# A nanobody against a NYN domain-containing protein

The target is a NYN domain-containing protein from the plant group Coluteocarpeae, possibly just one domain of it.

Target sequence: MATYIAYCNTSVFWDVNDFPVPEGRAIREIVESALEKQGYNWDASITVYGDKDPFSPEETAEAQLTFVERSAKFWRLEKMLVDIHLLAVDNPKPYDNPTAVMLVAKNSKESAEFFDYLERLGFSGFQVLLVVPDDLNAAEVPVPDVALAWRWTNLLENGDPIPTAEYEALVDQRPDCCVQLVSDDEDDDDCCEDDC

The site takes in the target's N-terminal residues, a loop carrying Tyr95, Asp96 and Pro98, an aromatic patch at Phe123, and the acidic side chains Glu119, Asp145, Glu168 and Asp172. The binder is a 117-residue nanobody, numbered sequentially along its chain.

Starting binder: DVQLVESGGGVVQPGGSLRLSCVASGYTLSDANVGWYRQAPGKEREKVAHIKISGRTRYADSAKGRFTISRDESKNTVYLQMNSLRPEDTAAYYCRAEEPPPFYSYWGQGTLVTVSS

Predicted complex (target, then binder):
Amino acid sequence: MATYIAYCNTSVFWDVNDFPVPEGRAIREIVESALEKQGYNWDASITVYGDKDPFSPEETAEAQLTFVERSAKFWRLEKMLVDIHLLAVDNPKPYDNPTAVMLVAKNSKESAEFFDYLERLGFSGFQVLLVVPDDLNAAEVPVPDVALAWRWTNLLENGDPIPTAEYEALVDQRPDCCVQLVSDDEDDDDCCEDDC
Amino acid sequence: DVQLVESGGGVVQPGGSLRLSCVASGYTLSDANVGWYRQAPGKEREKVAHIKISGRTRYADSAKGRFTISRDESKNTVYLQMNSLRPEDTAAYYCRAEEPPPFYSYWGQGTLVTVSS
Repeated sequence: MATYIAYCNTSVFWDVNDFPVPEGRAIREIVESALEKQGYNWDASITVYGDKDPFSPEETAEAQLTFVERSAKFWRLEKMLVDIHLLAVDNPKPYDNPTAVMLVAKNSKESAEFFDYLERLGFSGFQVLLVVPDDLNAAEVPVPDVALAWRWTNLLENGDPIPTAEYEALVDQRPDCCVQLVSDDEDDDDCCEDDC
Repeated sequence: DVQLVESGGGVVQPGGSLRLSCVASGYTLSDANVGWYRQAPGKEREKVAHIKISGRTRYADSAKGRFTISRDESKNTVYLQMNSLRPEDTAAYYCRAEEPPPFYSYWGQGTLVTVSS
């Protein structure tokens, strides 16, 4: 097995309406396997968001889950942003105290602020880890530049993240209306100039 | 033993330019994501720029358009070209190399940049 570096804090934020936990699988097992395989601290905090709590009280206590009930996708995503921001405030020096944030949630075109925030979080030194849908169309639903990203089924099967070069190509598929906040010096015709 | 050594700092007038160098020994910088950070007296250390293993670059808003990070693999060196320097760019500048997971990181000792009229 490969060597790894444990981060002091790994925090997982999972929207179960976007990515339902498969029957017979334990959410903590899925998370810990993926983190351990990639060398992150697998002993993670897990916050779950959904319109209904799918876990029994026994499952919640045993897996040490926090459940956040929000019936609308917009409010789940907004609450998730607040929770991540509070984590960032509590960890002001991620370059000295490595901190990972793993997001298992779908993007929305109406949440461009969410992705701008994730990229700024990663630039400041947090290890942002993302799960994306298998059928992701990055030209229509932009993805942020993050440390690692898994396609959903690869996460479930304890498979590898999307290779870095491939994922960076997905990031570059942003519409021409996208903001160049994360890349500025390379080519002048990068992600923005199609028919936006 | 891994060492990162920064050089190229100094005193310059506003509007001037400097090029910082970060040279590694005991480690190949093209195997790492490399960043430049700075810390002014009494302020928090902040990232200024980075270059990923892939060659992809990103800059802080305060540096965009004025600073350029680059890598010379043959010299195992990463540079920060700083143009149009301002007094608020005065800080100690640090090079940091980090490997993507499993994650290791290394810091240099820093080089001082002073921009004064």

All structures and outcomes here are computed predictions, not measurements. Every mutation is in the binder, and each mutant is built on and compared with the reference, the best design so far.

## Mutant 1: R58H, Y59V, F103S

In CDR2, Arg58 lies against the target's Glu119 and Phe123, and Tyr59 grazes Phe123. In CDR3, Phe103 rests on target Ile5. Given these three mutations, the binder will likely bind far worse.

No reliable pose emerges. Losing a positive charge and two aromatic rings could be costly, but their effects cannot be separated.

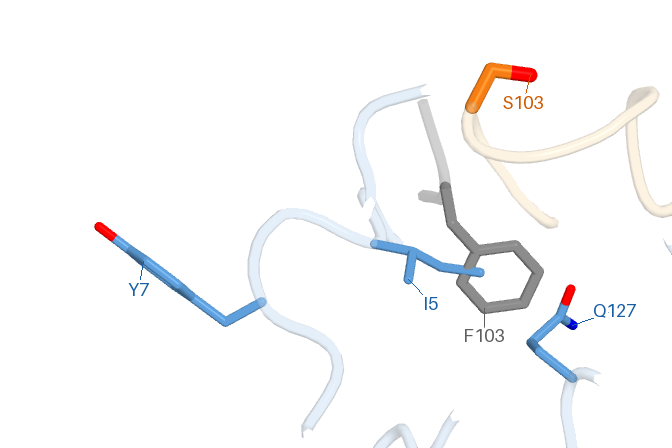
F103S near Ile5, Tyr7 and Gln127, with the old side chain gray, the new one orange and target residues blue. Only one of the repeated predictions is pictured each time, with dashes for its possible hydrogen bonds; the discussion ignores those that don't recur across predictions.

## Mutant 2: S54T, F103L

Ser54 in CDR2 hydrogen-bonds to target Glu168, and Phe103 contacts target Ile5. The prediction for this pair is that binding goes up.

Thr54 keeps the hydrogen bond and adds packing against the target's Thr164, Ala165 and Glu168, plausibly thanks to its extra methyl. Leu103 makes a backbone hydrogen bond with target Ile5, and binder Lys52 gains a salt bridge to Glu168. Either mutation could be responsible, and both enter the reference.

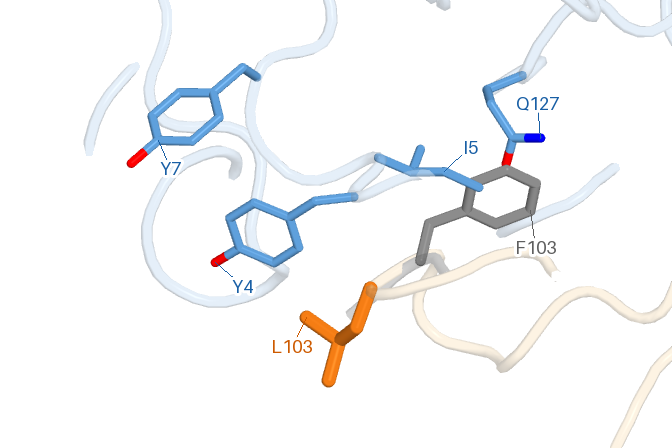
F103L beside target Tyr4, Ile5, Tyr7 and Gln127.

## Mutant 3: R56G, Y59F, Y104K

Arg56 forms salt bridges with the target's Asp145 and Asp172 and leans on Glu168. Tyr59 skims target Phe123, while Tyr104 sits against target Tyr4. This variant gives a large loss of predicted affinity.

The complex cannot be placed with confidence. Removing an arginine that pairs with two carboxylates is a natural suspect, though it is not tested alone.

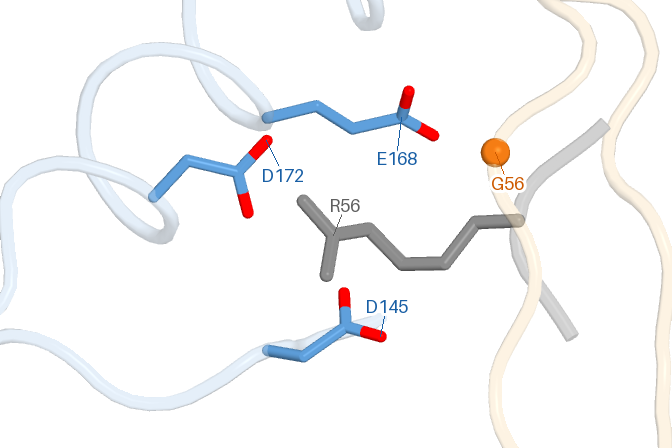
R56G facing target Asp145, Glu168 and Asp172.

## Mutant 4: K52L, Y104H

Lys52 pairs with the target's Asp145 and Glu168, and Tyr104 contacts target Tyr4. Against the reference, this mutant's modelled binding is judged far worse.

There is no dependable structure to inspect. Leucine cannot replace the lysine's salt bridges, but the histidine may also contribute.

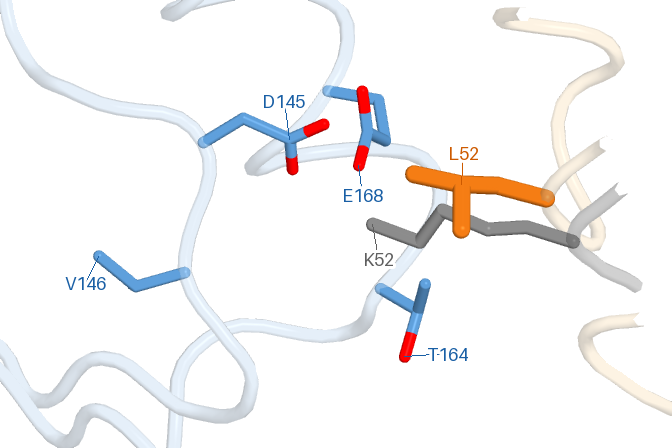
K52L among target Asp145, Val146, Thr164 and Glu168.

## Mutant 5: S105L

Ser105 in CDR3 makes a backbone hydrogen bond with target Thr3. With leucine here, the binder is expected to bind better.

The backbone bond moves to target Tyr4, and the new side chain meets target Pro98. Nearby, binder Leu103 gains contacts with Pro98 and Gln127, and binder Trp107 hydrogen-bonds to Asp96. A hydrophobic side chain seems to seat this whole stretch more snugly. S105L joins the reference.

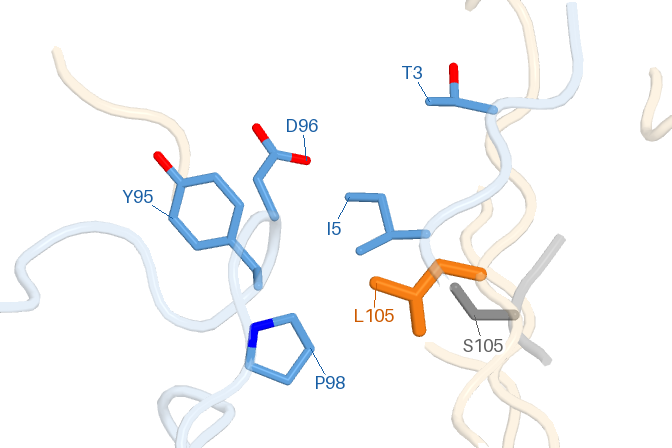
S105L with target Thr3, Ile5, Tyr95, Asp96 and Pro98.

## Mutant 6: R58K

Arg58 lies along the target's Glu119 and Phe123 and hydrogen-bonds to the Glu119 backbone. The computed call for lysine is that binding stays about flat.

Lys58 forms a salt bridge with Glu119 and still covers Phe123. A long, positive side chain apparently suffices, with or without the guanidinium group. The reference keeps arginine.

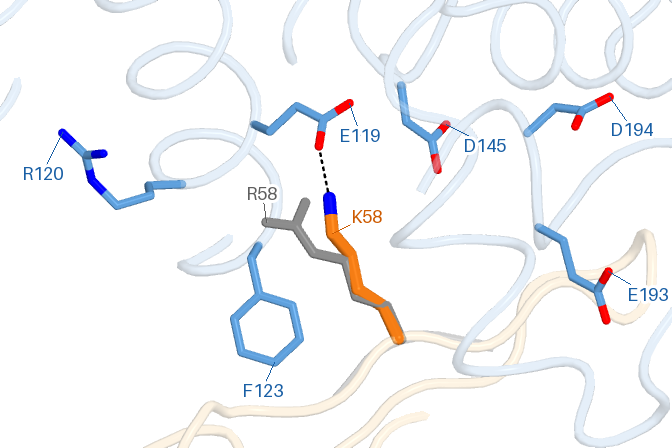
R58K near target Glu119, Arg120 and Phe123.

## Mutant 7: R58K, L105K

Arg58 contacts the target's Glu119 and Phe123. Leu105 bonds to the backbone of target Tyr4 and touches Pro98. Together, the two lysines bring a steep loss of predicted affinity.

Lys58 behaves as before, but Lys105 only brushes the target's Tyr4 and Tyr95. Binder Leu103 leaves Pro98, and binder Trp107 loses its bond to Asp96. Since R58K alone is neutral, L105K is the likely cause, putting a charge where nonpolar packing seems preferred.

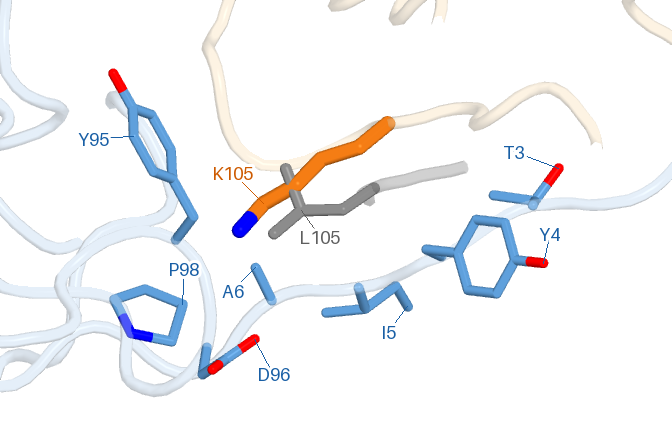
L105K near target Tyr4, Tyr95, Asp96 and Pro98.

## Mutant 8: L103Y, Y106K

Leu103 nestles against the target's Cys8, Pro98 and Gln127, while Tyr106 lightly touches target Ala2 and Thr3. This mutant is predicted to bind much worse than the reference.

The pose shifts. Tyr103 lies on target Tyr4 instead, Lys106 hardly reaches Thr3, and distant contacts go, including binder Lys47's hydrogen bond to the Phe123 backbone. Tyrosine may be too bulky for the leucine's niche, although the lysine could share the blame.

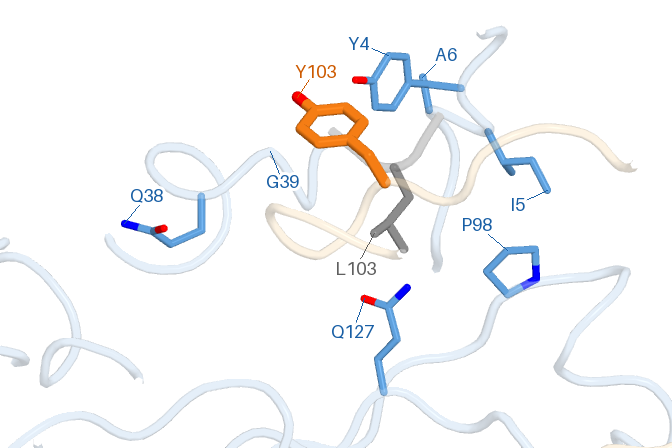
L103Y with target Tyr4, Ile5, Pro98 and Gln127.

## Mutant 9: R58Y, P101V, P102Y

Arg58 engages the target's Glu119 and Phe123. In CDR3, Pro101 rests on target Gly39 and Tyr40, and Pro102 grazes target Ala6 and Gly39. With all three replaced, the binder will likely bind far worse.

The modelled placement is too uncertain to read. The prolines may hold the loop in shape, but the charge at 58 is lost as well.

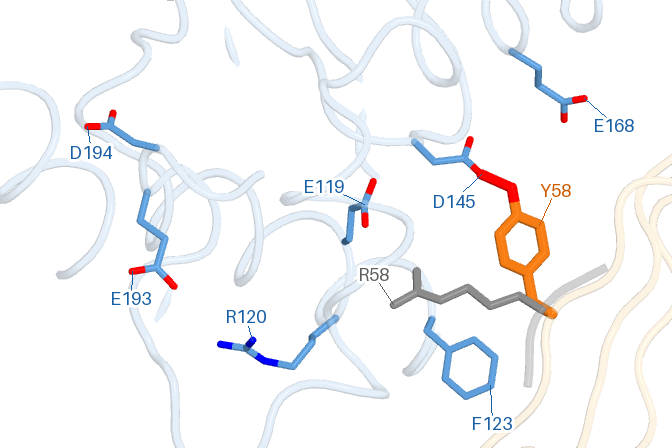
R58Y near target Glu119, Arg120 and Phe123.

## Mutant 10: L105D

Leu105 pairs with the backbone of target Tyr4 and packs against Pro98. For aspartate, the prediction is that binding falls sharply.

Asp105 bonds to the backbone of target Thr3, as the original serine did, and contacts Thr3 and Ile5. Binder Leu103 loses Pro98 and Gln127, and binder Arg96 loses its bond to the Tyr95 backbone. Both charges have now fared badly here, suggesting that the position needs hydrophobic character.

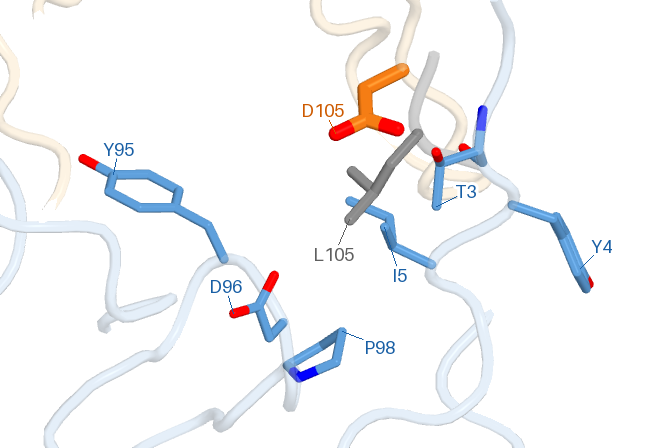
L105D near target Thr3, Tyr4, Ile5 and Pro98.

## Mutant 11: R56A, R58S

Arg56 bridges the target's Asp145 and Asp172, and Arg58 contacts target Glu119 and Phe123. The variant shows a large loss of predicted affinity.

No trustworthy pose is found. Two short, neutral side chains probably leave this acidic surface without enough partners.

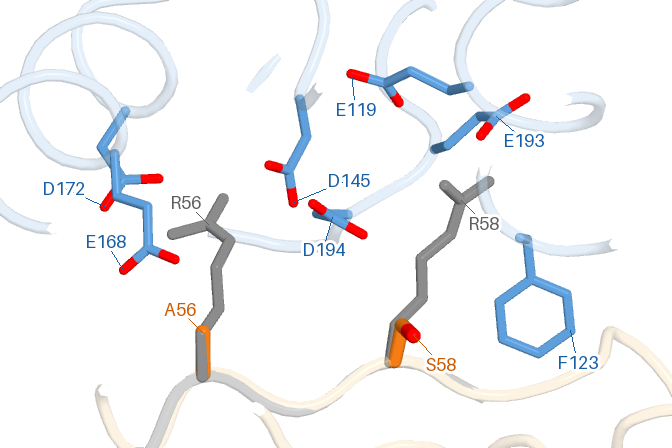
R56A and R58S, laid onto the reference pose, with target Glu119, Phe123, Asp145, Glu168 and Asp172.

## Mutant 12: R58I, R96K

Arg58 touches the target's Glu119 and Phe123. Arg96 in CDR3 lies against target Tyr95 and hydrogen-bonds to its backbone. Computed binding is judged far worse than the reference's.

Ile58 keeps Phe123 but gives up Glu119, while Lys96 keeps only the hydrogen bond. Binder Leu103 also loses Cys8, Pro98 and Gln127, which neither local change readily explains.

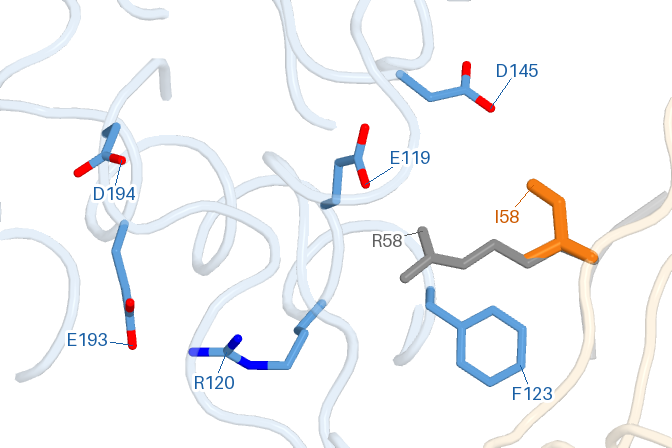
R58I near target Glu119, Arg120 and Phe123.

## Mutant 13: P101G, L103R

Pro101 sits on the target's Gly39 and Tyr40, and Leu103 on its Cys8, Pro98 and Gln127. Given these mutations, the binder is expected to bind worse.

Gly101 scarcely touches Tyr40, and Arg103 makes only glancing contact with target Tyr4, Ile5 and Gln38. Two nonpolar contacts fade together, which plausibly explains the drop.

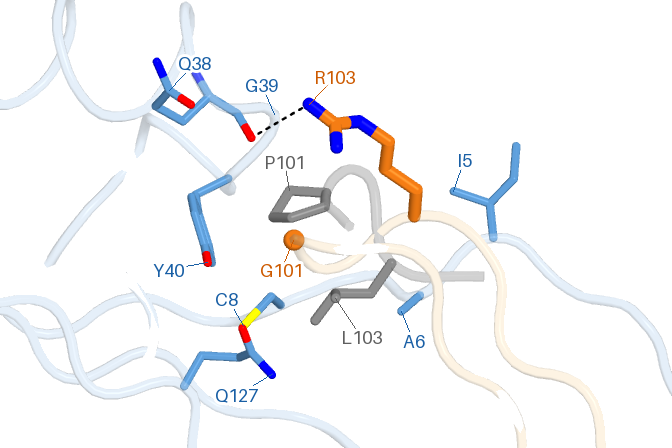
L103R and P101G with target Ile5, Cys8, Gln38, Gly39, Tyr40 and Gln127.

## Mutant 14: R56K, R96I, Y104N

Arg56 pairs with the target's Asp145 and Asp172, Arg96 holds target Tyr95, and Tyr104 skims target Tyr4 and Ile5. The computed call is that binding is far down.

Lys56 retains Asp172 but not Asp145, Ile96 has no consistent partner, and Asn104 lies against Tyr4. Binder Leu103 loses Cys8 and Pro98, and Leu105 loses its backbone bond. Weakened anchoring in both loops may be the reason.

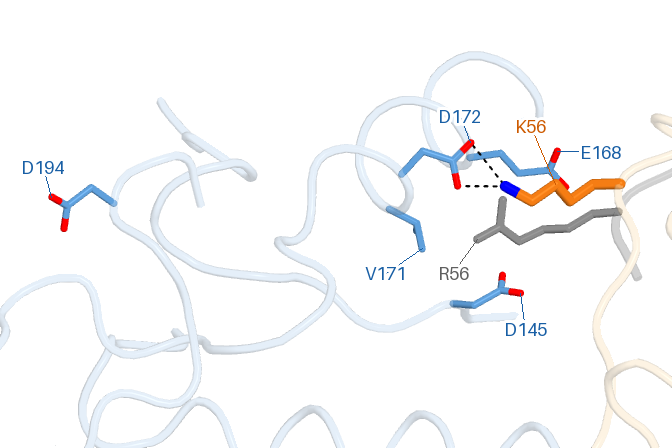
R56K facing target Asp145, Glu168, Val171 and Asp172.

## Mutant 15: R96K, Y104I, Y106H

Arg96 contacts target Tyr95. Tyr104 lightly touches target Tyr4 and Ile5, and Tyr106 does the same with Ala2 and Thr3. This variant gives a gain in predicted affinity.

Lys96 keeps the bond to the Tyr95 backbone, and Ile104 remains peripheral. His106 packs against Thr3 and hydrogen-bonds to it. Binder Trp107 adds a hydrogen bond to Tyr4, Gln3 reaches target Met1, and Leu105 trades Pro98 for Asp96.

A closer fit to the target's N-terminus may explain the gain, though no mutation is isolated. Lys96 is tolerated here, which casts suspicion on R58I in mutant 12. All three mutations enter the reference.

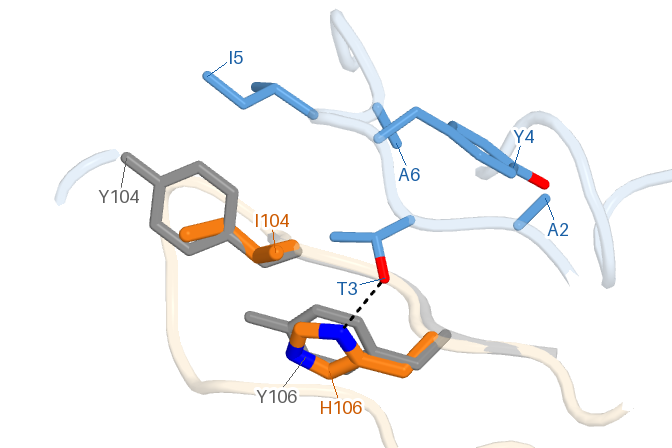
Y106H and Y104I along target Ala2, Thr3, Tyr4, Ile5 and Ala6.

## Mutant 16: R58A, L105S

Arg58 now forms a salt bridge with target Glu119 and covers Phe123. Leu105 contacts target Tyr4, Ala6 and Asp96. Against the reference, modelled binding is judged far worse.

Ala58 keeps only Phe123, and Ser105 only Tyr4, including the backbone bond. Binder Glu98 and Trp107 lose their hydrogen bonds to Gln127 and Asp96, respectively. Both truncations probably matter, given the earlier mutants.

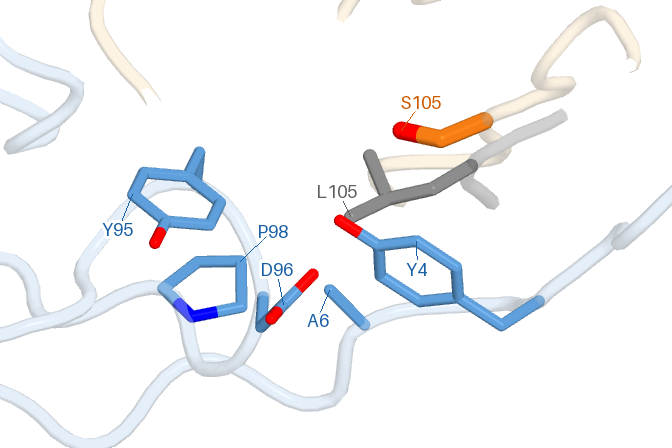
L105S near target Tyr4, Ala6, Tyr95, Asp96 and Pro98.

## What this target wants

The best design is mutant 15, carrying S54T, R96K, F103L, Y104I, S105L and Y106H. It is predicted to bind far better than the starting nanobody, with a confidently modelled interface.

Final binder: DVQLVESGGGVVQPGGSLRLSCVASGYTLSDANVGWYRQAPGKEREKVAHIKITGRTRYADSAKGRFTISRDESKNTVYLQMNSLRPEDTAAYYCKAEEPPPLILHWGQGTLVTVSS

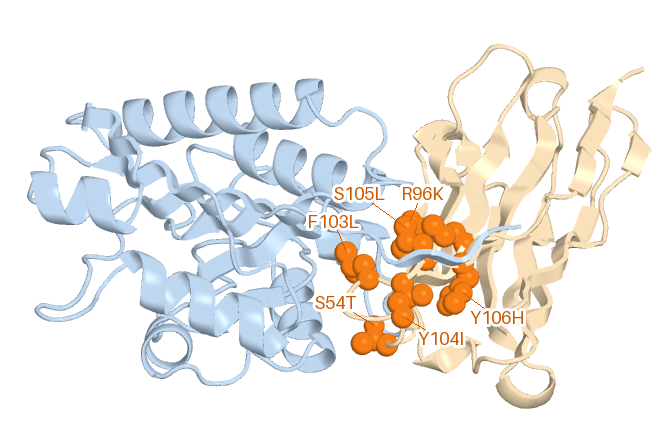
The final complex, with the target pale blue, the binder pale orange and the side chains that differ from the start as orange spheres.

In CDR2, the predictions favor positive side chains facing the target's acids: Lys52 for Asp145 and Glu168, Arg56 for Asp145 and Asp172, and arginine or lysine at 58 for Glu119. Thr54 fits against the Glu168 helix. The binder's Lys47, His50 and Ala60 help cover target Phe123, while its Tyr37, Arg45 and Trp107 surround target Tyr95.

In CDR3, they favor a backbone paired with the target's N-terminal segment and leucines at 103 and 105, with the clearest evidence at 105. The favored design also has Pro101 against target Tyr40, histidine at 106 bonding to Thr3, and a long basic residue at 96 reaching the Tyr95 backbone.

The predictions argue against either charge at 105. More tentatively, since these changes come only in combinations, they also disfavor neutralizing 52, 56 or 58, putting serine, tyrosine or arginine at 103, and replacing Pro101.